The starting design was a minibinder of 83 residues, modelled against a nucleotidyltransferase domain-containing protein from Planctomycetota. All structures and binding effects described here were predicted by computation, with no experimental measurement behind them.

Target sequence: MDKNAVLEILSRFRKALESKDIRIAKMILFGSYATGTYKEGSDIDVVVISEDFSGKDYWERIDILSDAIYKVFEPIEAVAMTLEEWEKKESSVVDYVKDGEVIYG

Starting binder sequence: MKELSPKQRRRLNFFFRQFMNLFNDFIRHYEAIKGRSEEALREFLDEYARRFERLIERYAERIGIDPDDLSELAEERVERYLQ

The binder lay against the target with its first two helices. At one end of the interface, binder D25, H29, E47, Y48 and R51 gathered around the target's aromatic pair Y58 and W59. Further along, binder R11, F14, R58, Y59 and R62 covered target Y70 and the loop from F73 to P75. Binder R17, R51 and R58 also formed salt bridges with target D43, D63 and D67, respectively. Each variant below was made from, and compared with, the running best.

## Variant 1: R51D

Binder R51, in helix 2, lay against target W59 and paired with D63. Changing it to aspartate was expected to hurt greatly, and the variant could not be placed on the target with confidence. Aspartate probably offered too little length to cover the tryptophan, while putting a negative charge near another. The starting design remained the running best.

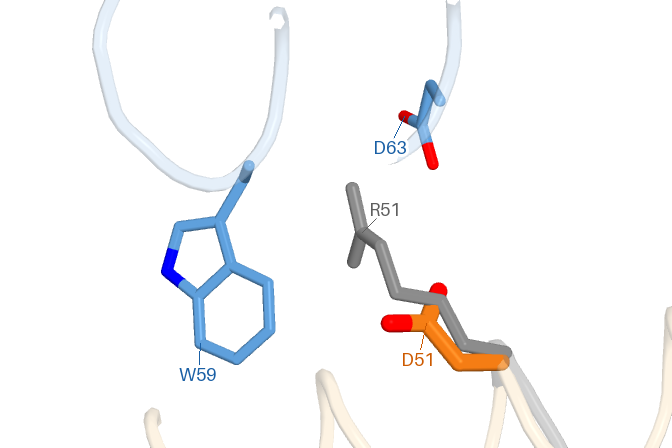
R51D laid onto the earlier pose near target W59 and D63, with the old side chain gray, the new one orange and target residues blue. These views use one predicted model apiece and draw its polar contacts as dashes; only those that persist from model to model count as bonds in the text.

## Variant 2: H29W

In helix 1, binder H29 rested on target Y58. With H29W, predicted affinity was higher. The tryptophan kept that packing and added a hydrogen bond to Y58, and its broader ring plausibly covered the tyrosine better. This variant became the running best.

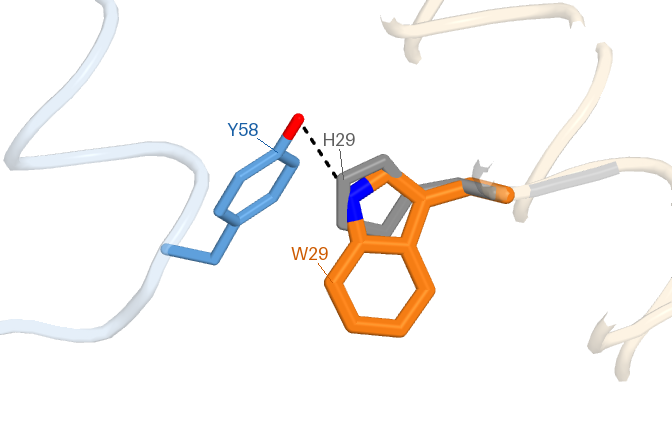
H29W beside target Y58.

## Variant 3: F14I+W29E+E47Q

Binder F14 touched target F73, E74 and P75, W29 packed and hydrogen-bonded with Y58, and E47 leaned on W59. Together the edits gave a much lower predicted affinity, with no reliable binding pose. Trading an aromatic ring for a charge beside Y58 was a plausible cause, but this variant alone could not separate the edits. None was kept.

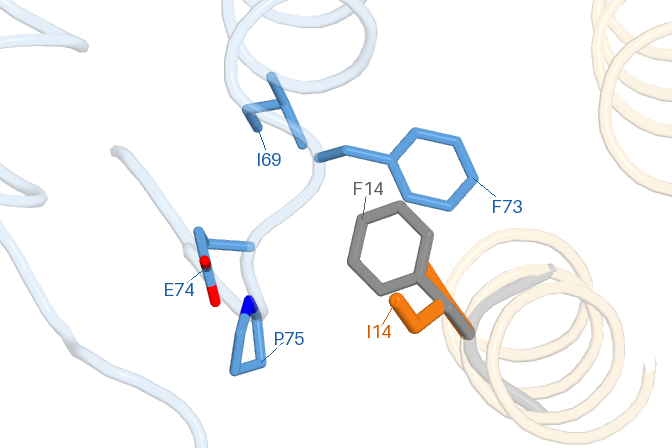
F14I overlaid on the earlier pose, with target I69, F73, E74 and P75.

## Variant 4: F14I+E47Q+Y48F

The edits at binder F14, on the target loop, and E47, on target W59, were now joined by one at Y48, which touched W59 and hydrogen-bonded to Y58. This combination was expected to help greatly, and it became the running best.

I14 retained target F73 and E74, Q47 stayed on W59, and F48 packed against both Y58 and W59. Binder R10 gained a salt bridge to E74, and Q18 reached I69 and the backbone of I76, although W29 lost its hydrogen bond. Removing a charge and a hydroxyl may have suited the aromatic patch, but no single edit could be credited. The contrast with variant 3 cast suspicion on W29E, allowing that Y48F also differed.

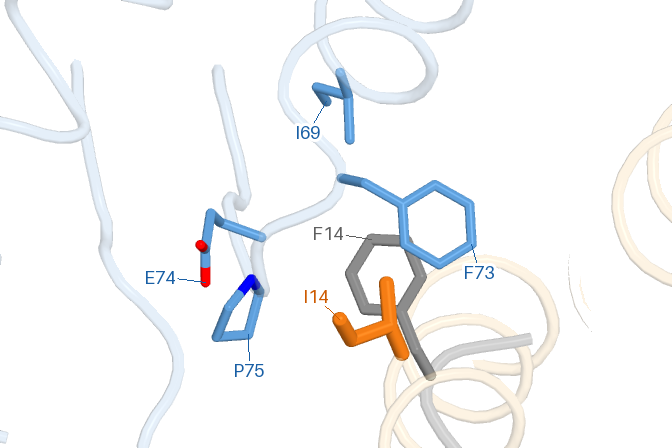
F14I next to target I69, F73, E74 and P75.

## Variant 5: F16L

Binder F16, in helix 1, had no persistent contact with the target. Leucine left predicted affinity essentially unchanged. It made no lasting contact either, so the swap probably mattered little to the interface, and it was not carried forward.

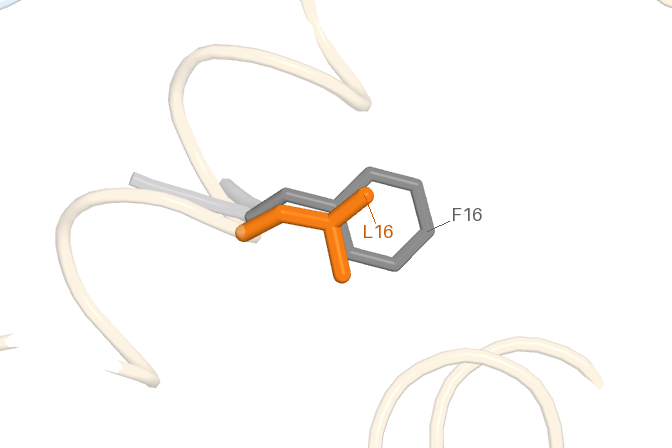
F16L, with no target residue near enough to draw.

## Variant 6: N21M

Binder N21, in helix 1, sat against E77 on a target strand. N21M was expected neither to help nor to hurt. Methionine touched the same glutamate, suggesting that either side chain could supply this packing. The running best kept N21.

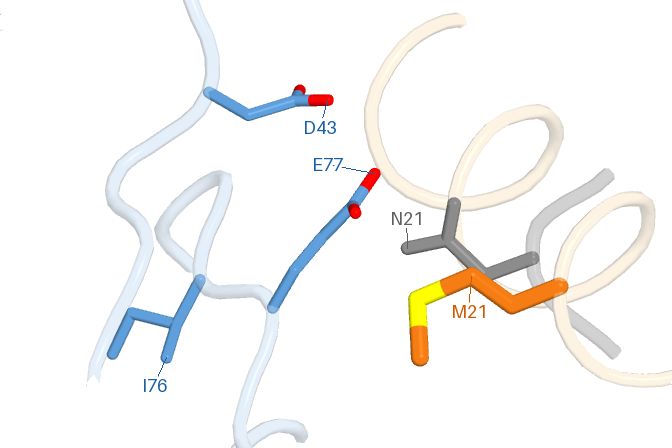
N21M among target D43, I76 and E77.

## Variant 7: R17I+W29E+R58Q

Binder R17 paired with target D43, hydrogen-bonded to the G41 backbone and touched P75. W29 covered target Y58, while binder R58 bridged to D67 and met Y70 through packing and a backbone hydrogen bond. Predicted affinity fell sharply, and no convincing pose emerged. Neither isoleucine nor glutamine can form a salt bridge, so lost charge pairing may have compounded the loss of the ring. The edits were discarded.

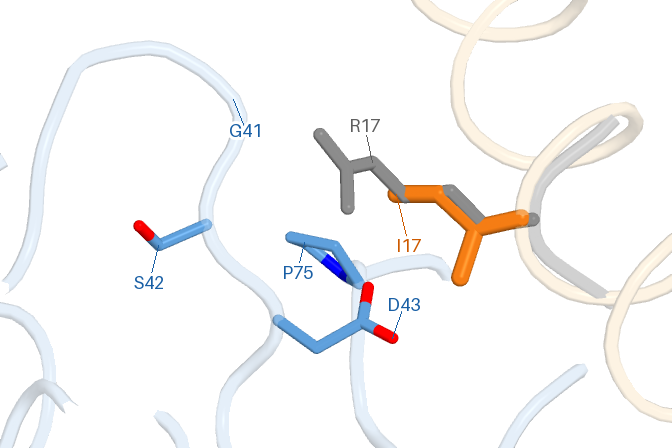
R17I superimposed on the earlier pose, near target G41, S42, D43 and P75.

## Variant 8: N13Q+W29E+F52K

Of these binder residues, only W29 was in steady contact with the target, at Y58. The set was expected to hurt badly, again leaving the pose uncertain, and was dropped. W29E had now appeared in three such variants, though never alone. F52K could also have contributed, since replacing a hydrophobic residue with lysine can disturb a binder's own packing.

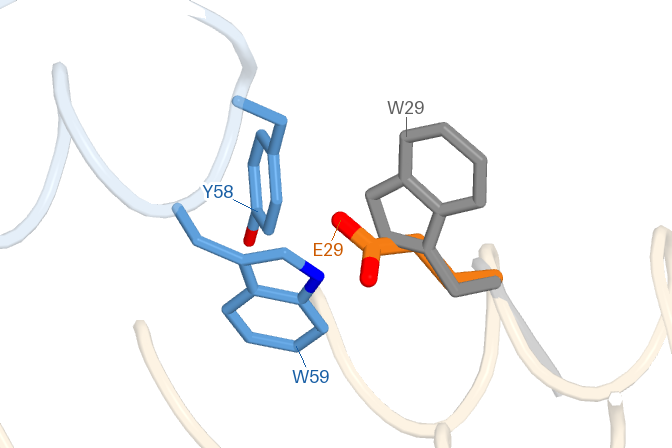
W29E placed on the earlier pose beside target Y58 and W59.

## Variant 9: W29Y+F48L+R51Y

Binder W29 lay on target Y58, F48 on Y58 and W59, and R51 on W59 while pairing with D63. Predicted affinity was lower for this variant, so the running best stood.

Y29 contacted both target aromatics, but L48 only grazed W59, and Y51 packed on I62 with no salt bridge. Binder R17 and N21 gained hydrogen bonds and L22 reached I62, while I14 lost E74. The gains perhaps failed to offset thinner coverage of W59 and the missing charge pair.

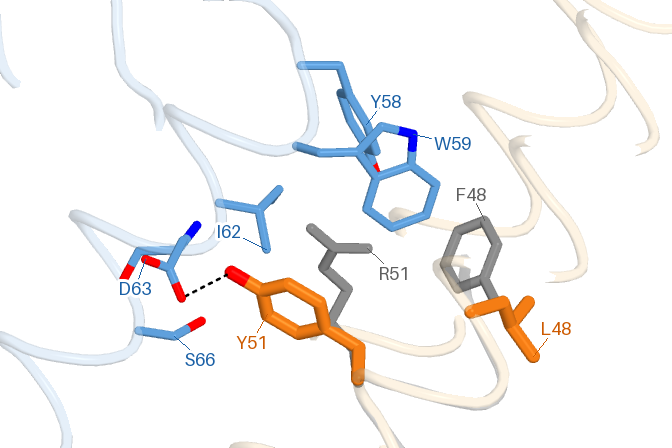
R51Y and F48L with target Y58, W59, I62, D63 and S66.

## Variant 10: F48I

Binder F48, in helix 2, spanned target Y58 and W59. Isoleucine here was expected to help, and the variant became the running best.

I48 itself touched only W59, but binder L22 and D25 now packed on that ring too, as Q47 left it. N21 exchanged packing against target E77 for a hydrogen bond. The more compact side chain may have let helix 1 settle closer to the tryptophan.

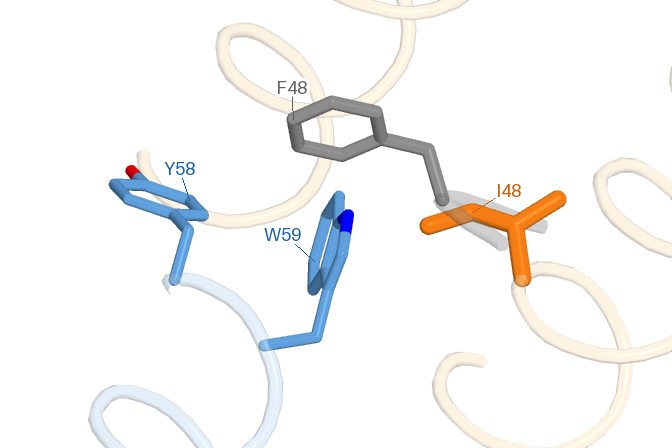
F48I against target Y58 and W59.

## Variant 11: D25V

Binder D25, in helix 1, hydrogen-bonded to target Y58 and lay against both Y58 and W59. Valine brought a lower predicted affinity and was not kept.

V25 merely brushed target I62. Binder L22 and W29 lost W59, which F44 and Q47 touched instead, and N21 lost its bond to E77. Aspartate can accept a hydrogen bond from a tyrosine hydroxyl and valine cannot, so this polar link may have helped position helix 1.

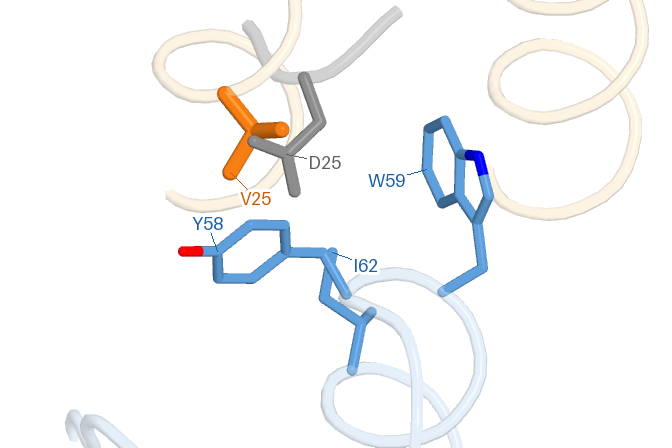
D25V near target Y58, W59 and I62.

## Variant 12: N13Q

Binder N13, in helix 1, made no regular target contact. Lengthening it to glutamine made no appreciable difference to predicted affinity, and the running best stayed as it was. Q13 also remained clear of the target, making it an unlikely cause of the drop in variant 8.

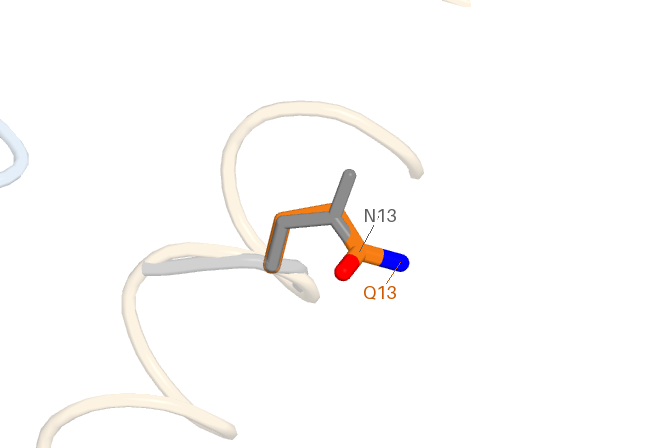
N13Q, with no target residue within drawing range.

## Variant 13: I48V

Binder I48 packed against target W59. Shortening it by one carbon to valine was expected to hurt, and isoleucine was retained.

V48 still touched W59, but the contacts gained in variant 10 disappeared: binder L22 and D25 left the ring, and N21 lost its hydrogen bond. F44 and Q47 met W59 instead. Since isoleucine had outdone both a larger and a smaller residue, the position seemed to require a particular fit.

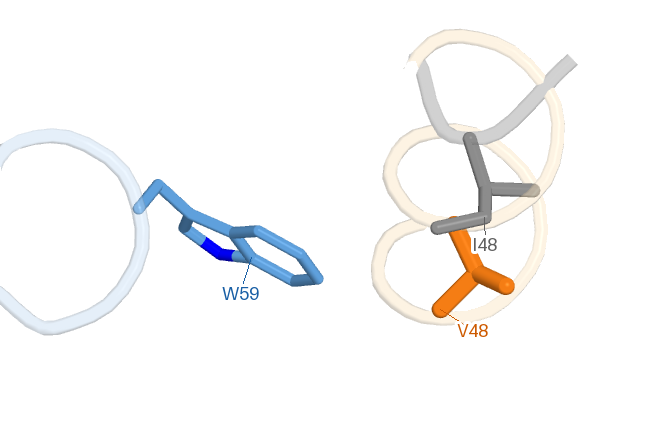
I48V beside target W59.

## Variant 14: L22I

Binder L22 reached target W59 from helix 1. Predicted affinity was lower with its isomer, isoleucine. I22 made only glancing contact with the ring, although binder F44 gained a contact there. Isoleucine branches nearer the backbone, which probably put its bulk in a less useful place. L22 was kept.

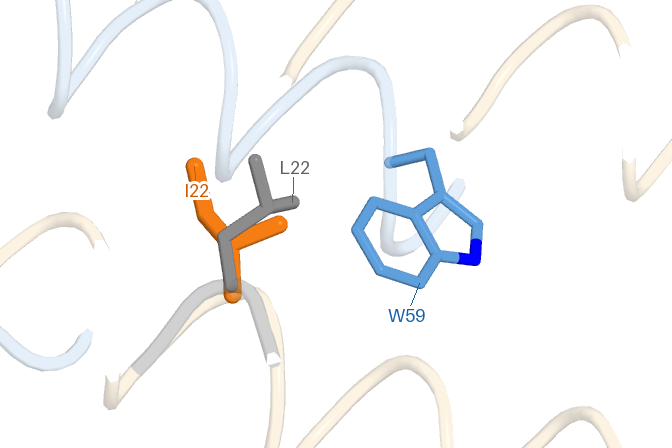
L22I next to target W59.

## Variant 15: Y59M

The binder's Y59, in helix 2, lay against target Y70 and F73. Methionine was expected to hurt severely, and the edit was not adopted.

M59 touched the same residues, so its own contacts did not explain the drop. Elsewhere, binder Q18 lost target I69, N21 its bond to E77, and L22 its packing on W59, while R17, F44 and Q47 gained packing. A rigid ring may have held the interface in register better than a flexible chain.

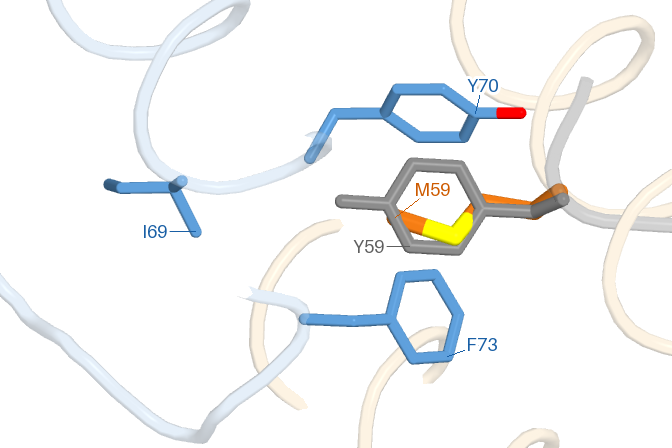
Y59M among target I69, Y70 and F73.

## Variant 16: R51P

Binder R51 still covered target W59 and formed its salt bridge with D63. With proline, predicted affinity was far lower and no dependable pose was found, so the edit was dropped. Like aspartate, proline lacks arginine's reach and positive charge, and it may also have distorted helix 2.

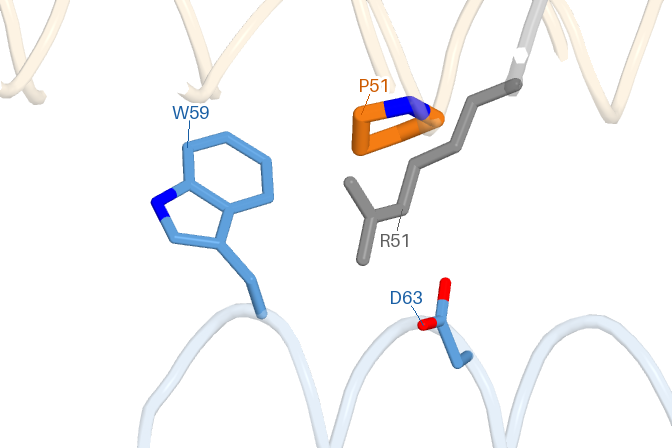
R51P laid onto the earlier pose near target W59 and D63.

## The final design and what the target wants

The overall best was variant 10, carrying F14I+H29W+E47Q+Y48I relative to the start. Its predicted affinity was much higher than the starting design's, and its interface was modelled with confidence.

Final binder sequence: MKELSPKQRRRLNIFFRQFMNLFNDFIRWYEAIKGRSEEALREFLDQIARRFERLIERYAERIGIDPDDLSELAEERVERYLQ

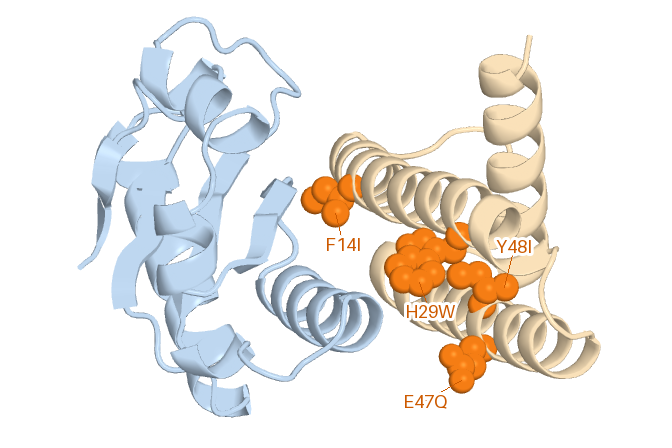
The whole final complex, with the target pale blue, the binder pale orange and side chains changed from the start as orange spheres.

The predictions favored a closely fitted surface around target Y58 and W59: tryptophan at binder position 29, leucine at 22, isoleucine at 48, and aspartate at 25 to hydrogen-bond with the tyrosine. Against target Y70 and F73, they favored tyrosine over methionine at binder 59. I14 and Q47 belonged to a favorable combination, but their separate value was unresolved.

The modelled interface also paired binder arginines with the target's acidic residues: R10 with E74, R17 with D43, R51 with D63, and R54 and R58 with D67. Only R51 was edited alone, and neither replacement was tolerated. The conservative swaps at binder 13 and 16, and methionine at 21, made little predicted difference.

The predictions argued against aspartate or proline at binder 51, valine at 25 and probably glutamate at 29. They also discouraged treating similar hydrophobic residues as interchangeable near target W59, where one missing carbon or a shifted branch was enough to lower predicted affinity.